Q: An arginine on a target loop stands out at this site, facing acidic side chains of a 68-residue minibinder. The target is a flavin reductase like domain-containing protein from Pseudomonadota.

Target: MTALSRVAGRTSGSARFKLGMRSLVGGVTVIGAHGTDGHPVGLTATAVSSLSADPPSLLVCVNRQSTIAAALVAGAAFSVNVLTEAQTDVAQAFGGQRPVRGTSRFAFGNWLRSADSEVPLLHGCRVAFECVVADLHDWATHHIVIGTVADIHFFDAEAGPLAYADGEYKVIRPLTPGT

Starting binder: MTEFERLEAEFKALMRAAGKLQWPIEVDDLEEFIAVLEELINWEDFDPEDKEKLRQLLERVKEAYARQ

In silico complex, binder last:
């Protein structure tokens, strides 16, 4: 046993994977929906991607054990709310980093009710996508949820986005100072 | 009614009177209640009078939590 082999114990494959994924910068969102009991549910997520422009589509990856997973079934409405850098408290509340759960999470942020679908929409976020679940794919611990975009709400698209990297919330700045 | 139930009933009455939330907010314990009240006090949409009522409620909830 050399001194170098003692420096750090090896992490498990899952732990190494999570550590590696922290190097990938994610845009922070909150996914909103109606729970099966009719109350709103939401979850902070970075596993969101554009999928197609025609039709307008995105995907989200959600853990099957999350409270929102039961609400994300074919034909269900949901929202993807893209957070500003000033909305870290919202991200924390919906990410389980505050002592709030269920509907009390919705005290964090100004949540509107969509006129069309009744989904929660975060006023003052950069943009909120109002979606309908078009397809679902199971993989291991997660669902890949494909949503068609039925409406887009531009609340504050000029505000700086909230990012997540290195296990921290981060702000994004231009590589050169703005003109 | 327990102390928690009285405080929660007062909170619900305040929220109903203010009419600013589009969603009901439920709290399950005093720690959660504190976190919710601290956030709502900073909410721009509440009038100063409503914020003062929330501050007074928050102090009573904190006192109850400290006795736990």

How do they meet?

A: That arginine, Arg101, pairs with binder Asp29 and Glu32. The binder's second helix lies against target Ser104 and Ala107, while its loop residue Trp23 rests on the target's strands. Every structure and outcome here is computed, with nothing measured in a lab.

Q: Would you expect Trp23Met to loosen the binder's hold?

A: Yes, the predicted hold loosens greatly. Tryptophan covers target His34, Pro40, Trp111, Leu112, Arg113, Val119 and Pro120; with methionine, the binder has no reliable placement. A flexible chain probably cannot replace a broad ring.

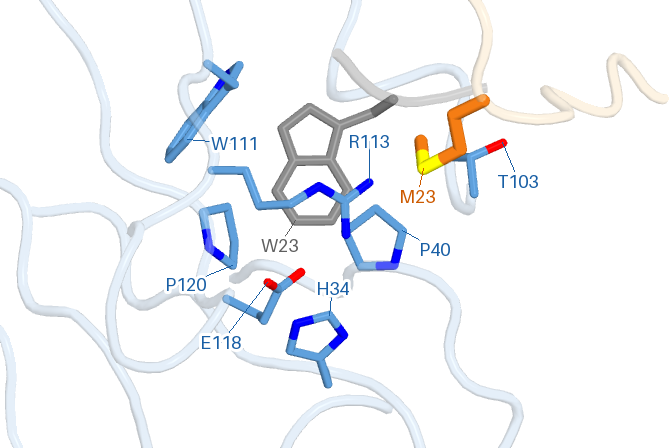
Trp23Met overlaid on the baseline pose, old side chain gray and new orange, with target His34, Pro40, Trp111 and Arg113 among the blue residues. Only one of the repeated predictions is pictured each time, with dashes for its possible hydrogen bonds; the discussion ignores those that don't recur across predictions.

Q: What would you expect from Glu26Arg?

A: Expect weaker binding, likely. This loop glutamate hydrogen-bonds to target Thr103 through its backbone, as arginine also could. The variant's position is uncertain, so the contacts leave the loss unexplained.

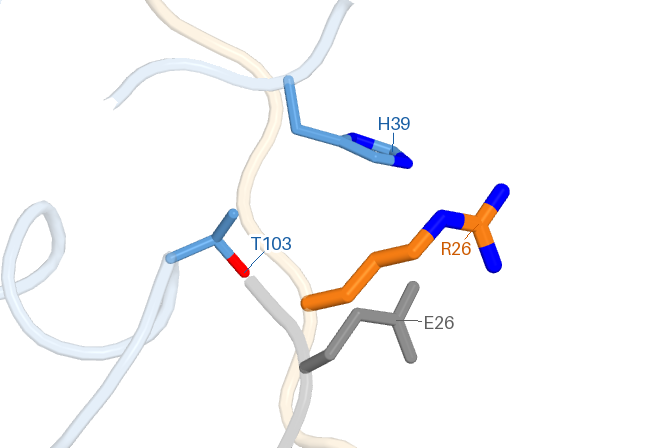
Glu26Arg beside target His39 and Thr103.

Q: Would Glu32Tyr be worth keeping?

A: No, predicted binding declines sharply. From the second helix, glutamate touches target Val100, forms a salt bridge with Arg101, and hydrogen-bonds to that arginine's backbone and Ser104. Tyrosine yields no dependable arrangement and may be too bulky for this polar niche.

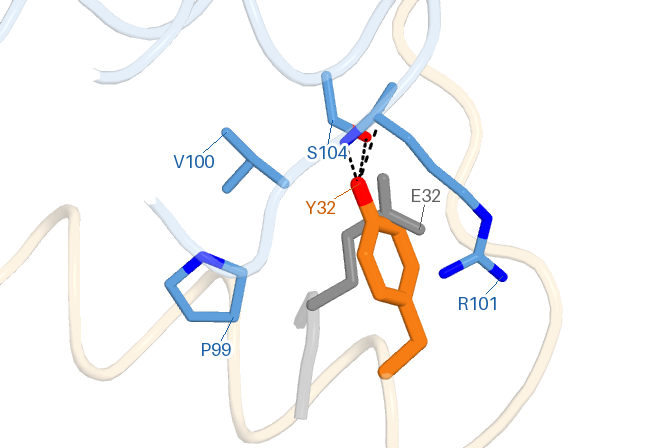
Glu32Tyr with target Pro99, Val100, Arg101 and Ser104.

Q: How does binding shift, if at all, with Glu39Met?

A: It shifts far upward in the prediction, making this variant the baseline, the design that further mutations build on and are compared with. Glutamate, on the second helix, sits near target Asp89. Methionine keeps the contact with target Phe108 and adds Ala107, though binder Gln22 loses a hydrogen bond to target Arg113. Relief of charge repulsion plausibly explains the gain.

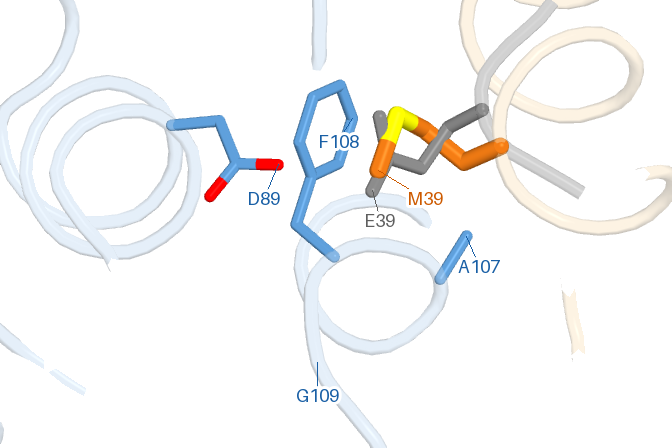
Glu39Met with target Asp89, Ala107 and Phe108.

Q: Would you expect Glu32Arg to loosen the hold?

A: Yes, the modelled hold is far looser, with no trustworthy pose. A long, positive side chain probably fits poorly where glutamate bonds to target Arg101 and Ser104.

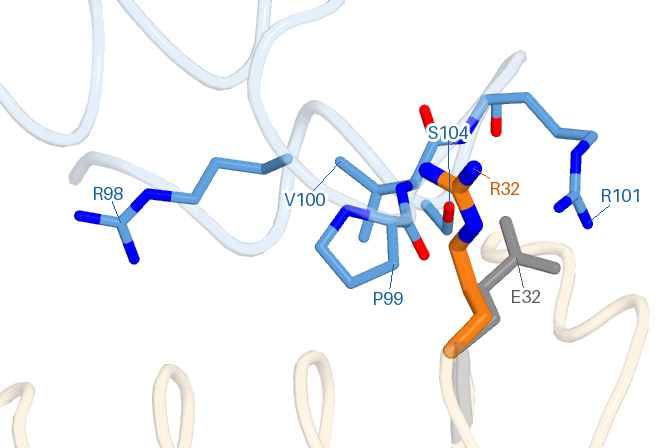
Glu32Arg overlaid on the baseline pose near target Arg98, Arg101 and Ser104.

Q: What would you expect if Val36Met were applied?

A: Expect much weaker binding. Valine, on the second helix, nestles against target Ser104 and Ala107, whereas methionine leaves the docking unresolved. The space may admit only a short side chain.

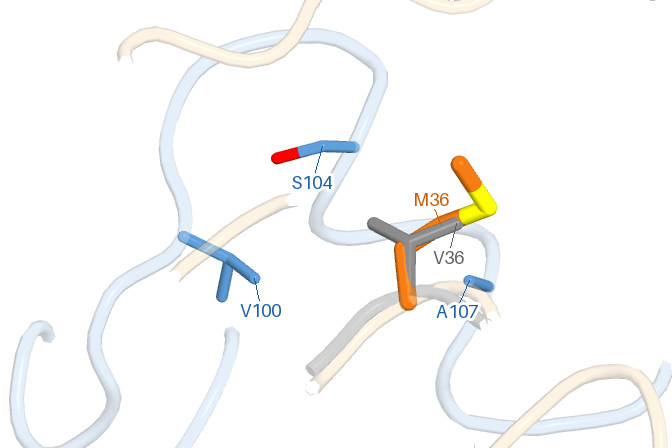
Val36Met overlaid on the baseline pose near target Val100, Ser104 and Ala107.

Q: If Glu32Asp were adopted, would it be worth keeping?

A: No, computed binding declines steeply, and no clear pose emerges. Aspartate keeps the charge but is one carbon shorter, so negative charge alone seems insufficient beside target Arg101 and Ser104. Hydrogen-bond geometry may matter more.

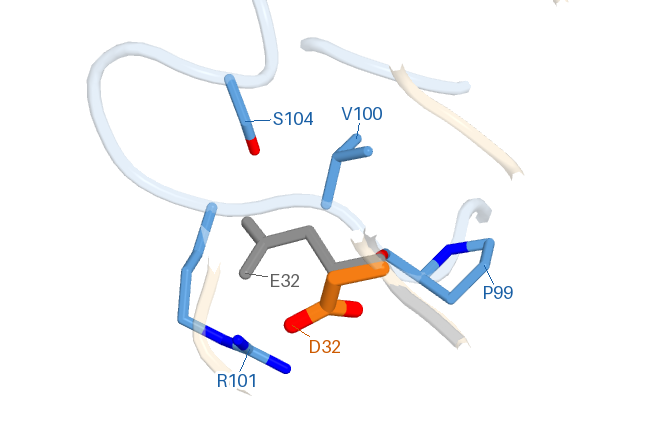
Glu32Asp overlaid on the baseline pose near target Val100, Arg101 and Ser104.

Q: Can you tell me how binding shifts with Val27Ala?

A: Predicted binding shifts far downward, and the placement becomes doubtful. This loop valine only grazes target Ser104, too little to explain the drop; it may support the binder's own loop shape.

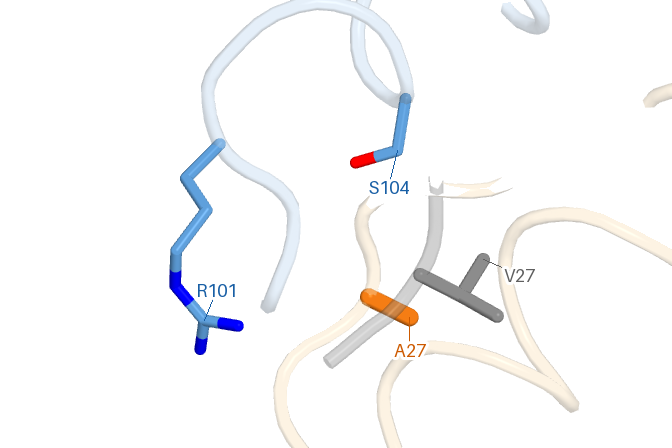
Val27Ala overlaid on the baseline pose near target Arg101 and Ser104.

Q: Would Asp29Lys loosen the hold?

A: Yes, it is predicted to loosen severely. The loop aspartate forms a salt bridge with target Arg101. Lysine gives no convincing complex, presumably because attraction turns to repulsion.

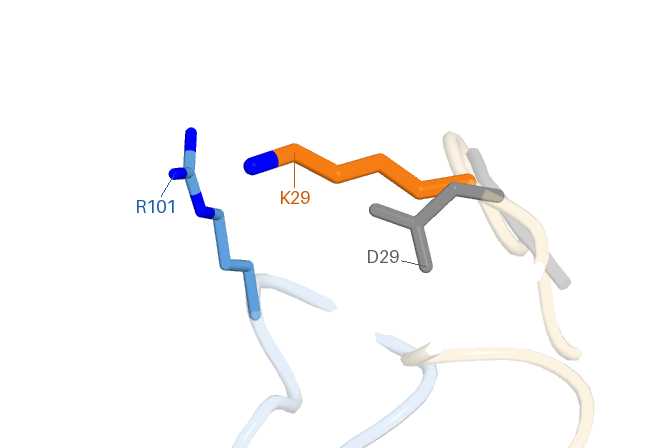
Asp29Lys beside target Arg101.

Q: What would you expect with Trp23Leu?

A: Expect far weaker binding, with no settled pose. In this baseline, tryptophan hydrogen-bonds to target His34 and lies against Pro40, Trp111, Leu112, Arg113 and Pro120. Leucine, like methionine, is hydrophobic without being aromatic, which suggests this surface prefers a flat ring.

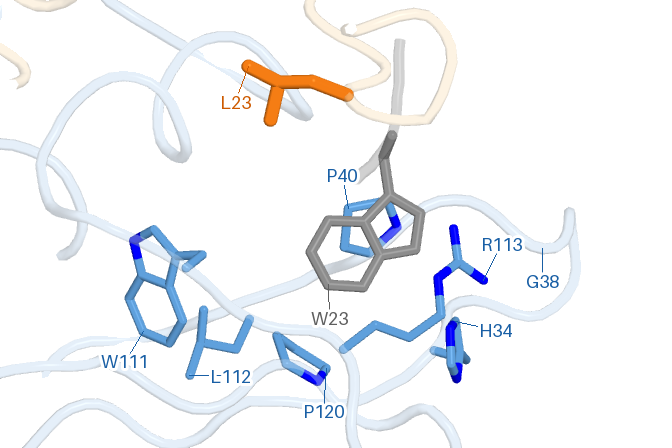
Trp23Leu overlaid on the baseline pose near target His34, Pro40, Trp111 and Pro120.

Q: Would Leu40Met be worth adopting?

A: Not especially; predicted binding barely changes, and leucine stays. From the second helix it rests on target Ala107, which methionine merely brushes. A snug fit seems less important here.

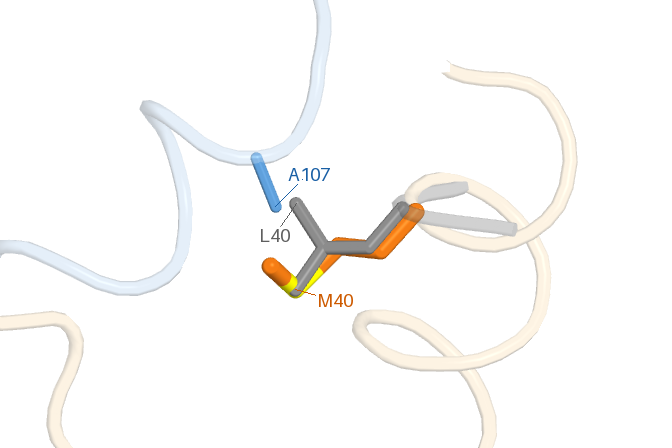
Leu40Met beside target Ala107.

Q: How does binding shift with Met39Ala?

A: Modelled binding shifts strongly upward, and alanine enters the baseline. It retains methionine's contacts with target Ala107 and Phe108, while binder Trp43 gains contact with target Gly109. A small, uncharged, helix-favoring residue may let the surfaces settle together.

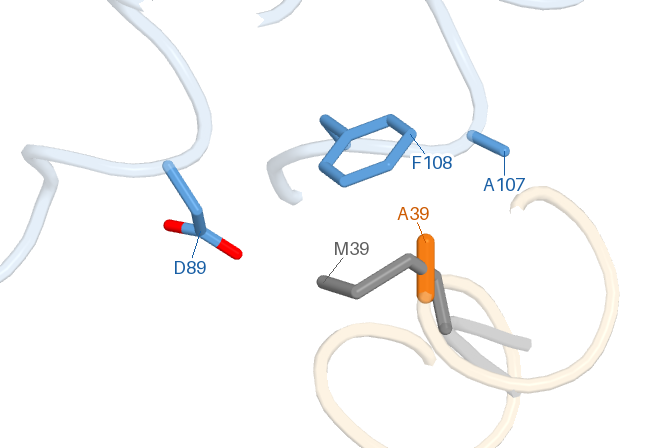
Met39Ala with target Asp89, Ala107 and Phe108.

Q: Would you expect Trp43Glu to loosen the hold?

A: Yes, the predicted hold loosens. This loop tryptophan spans target Gln87, Asp89, Val90, Phe108 and Gly109, hydrogen-bonding to Asp89. Glutamate touches only target Gly109 and Asn110, bonding to the glycine's backbone. Lost packing or an added charge near Asp89 could be responsible.

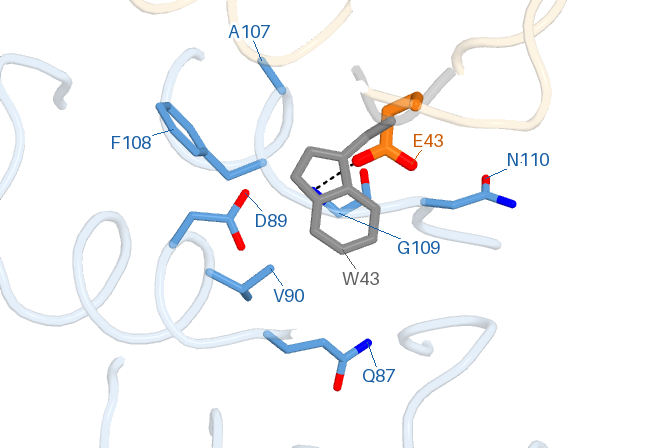
Trp43Glu with target Gln87, Asp89, Val90, Gly109 and Asn110.

Q: What would you expect from Gln22Met/Ile25Phe?

A: Expect much weaker binding. Both sit in a binder loop. Methionine gives up glutamine's contacts with target Leu112 and Arg113, including a backbone hydrogen bond, while phenylalanine still meets Ser104 and Ala107. The binder shifts: its Leu21 and Pro24 reach target Asn110 and Pro40, but its Asp28, Glu31 and Val36 lose target Arg101, Pro99 and Ser104, respectively. The larger ring may force this move, though neither mutation can be blamed alone.

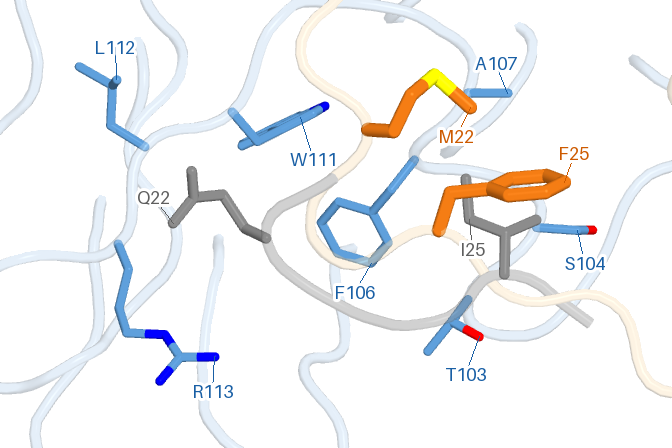
Gln22Met/Ile25Phe with target Ser104, Ala107, Leu112 and Arg113.

Q: Would Trp43Asn/Asp45Ile be worth keeping?

A: Yes, predicted binding improves, and both loop mutations join the baseline. Asparagine trades tryptophan's broad contact for a hydrogen bond to the backbone of target Gly109. Isoleucine leans on target Asn110, whereas aspartate has no lasting partner. The new contacts may together outweigh the lost ring, but their contributions cannot be separated.

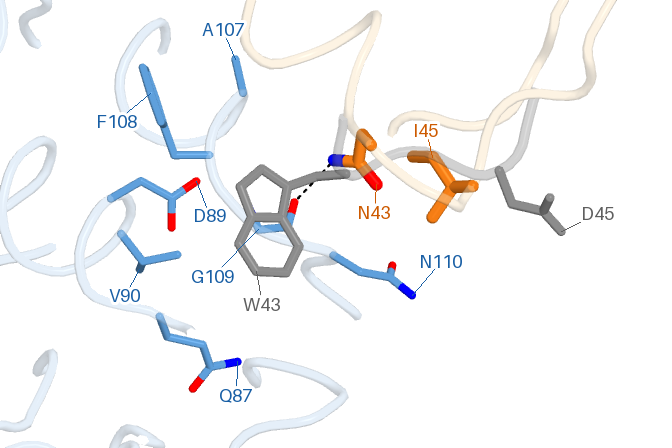
Trp43Asn/Asp45Ile with target Asp89, Gly109 and Asn110.

Q: How does binding shift, if at all, with Trp23Tyr?

A: It hardly shifts in the prediction, so tryptophan stays. Tyrosine keeps target Pro40, Arg113 and Pro120, exchanges Leu112 for Trp111, and hydrogen-bonds to the Glu118 backbone. Binder Gln22 also regains its bond to the backbone of target Arg113. Set against methionine and leucine on earlier baselines, this points to aromatic shape as the requirement.

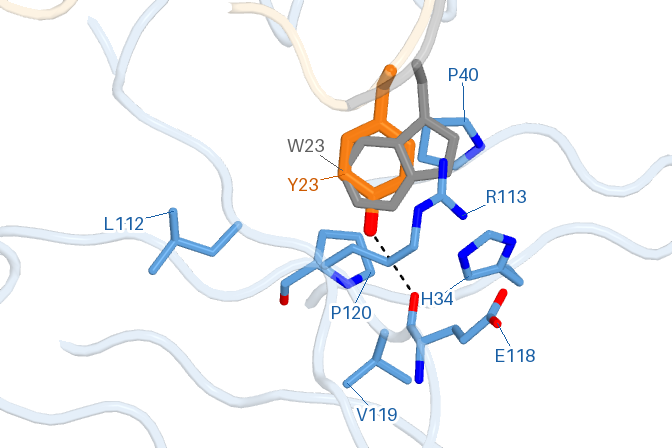
Trp23Tyr with target Pro40, Arg113, Glu118 and Pro120.

Q: Would Ile25Leu loosen the hold?

A: No, the computed hold is about unchanged, and isoleucine remains. Leucine keeps target Ala107 and touches Phe106 in place of Ser104, so this patch of helix apparently accepts either similarly sized hydrophobic residue.

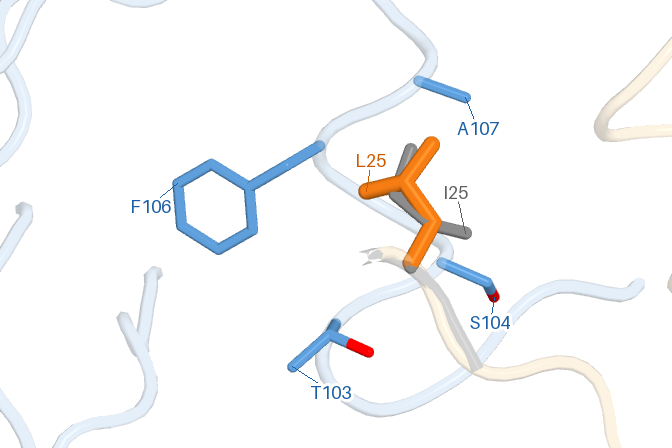
Ile25Leu with target Ser104, Phe106 and Ala107.

Q: What would you expect if Glu32Asn were applied?

A: Expect roughly unchanged binding; glutamate stays. Asparagine loses the bonds to target Arg101 but hydrogen-bonds to Ser104 and the Pro99 backbone. Binder Trp23 and Asp28 gain packing against target Trp111 and Arg101, respectively. Unlike aspartate, an amide can donate hydrogen bonds, which may make this salt bridge dispensable, although the baseline also differs between those variants.

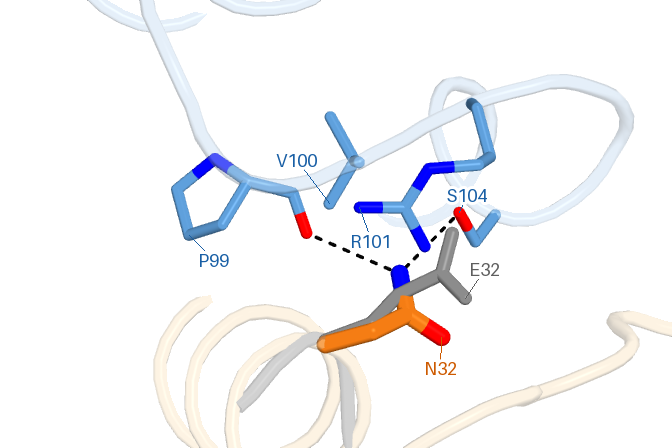
Glu32Asn with target Pro99, Val100, Arg101 and Ser104.

Q: Which design ranks best overall?

A: The one carrying Glu39Ala/Trp43Asn/Asp45Ile, which has a confidently modelled interface and is predicted to bind far better than the start.

Its sequence: MTEFERLEAEFKALMRAAGKLQWPIEVDDLEEFIAVLEALINNEIFDPEDKEKLRQLLERVKEAYARQ

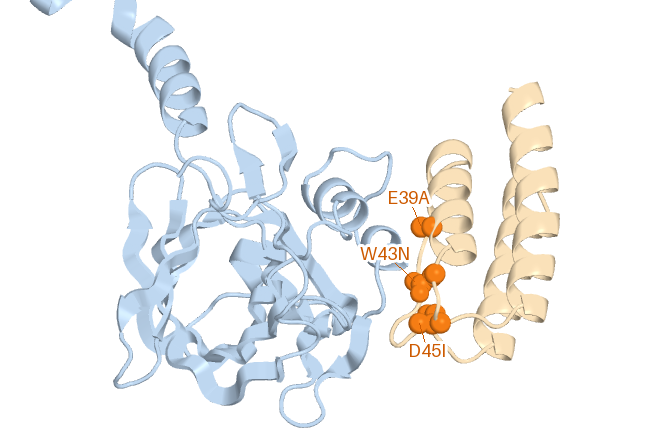
The whole final complex, target pale blue and binder pale orange, with Glu39Ala/Trp43Asn/Asp45Ile as orange spheres.

Q: What does this target want from a binder?

A: The predictions favor an aromatic ring at binder position 23 against the target's strands, an acid at 29 facing target Arg101, and glutamate or asparagine at 32, hydrogen-bonding to target Ser104. Along the target's helix they favor isoleucine or leucine at binder position 25, valine at 27 and 36, and small, neutral alanine at 39, while 40 accepts leucine or methionine. Binder Asn43 and Ile45, as a pair, suit the target loop at Gly109 and Asn110.

They disfavor methionine or leucine at binder position 23, positive charge at 26, 29 or 32, tyrosine or aspartate at 32, and the Gln22Met/Ile25Phe combination. They also argue against shrinking 27, lengthening 36, or placing glutamate at 39 or 43, near target Asp89.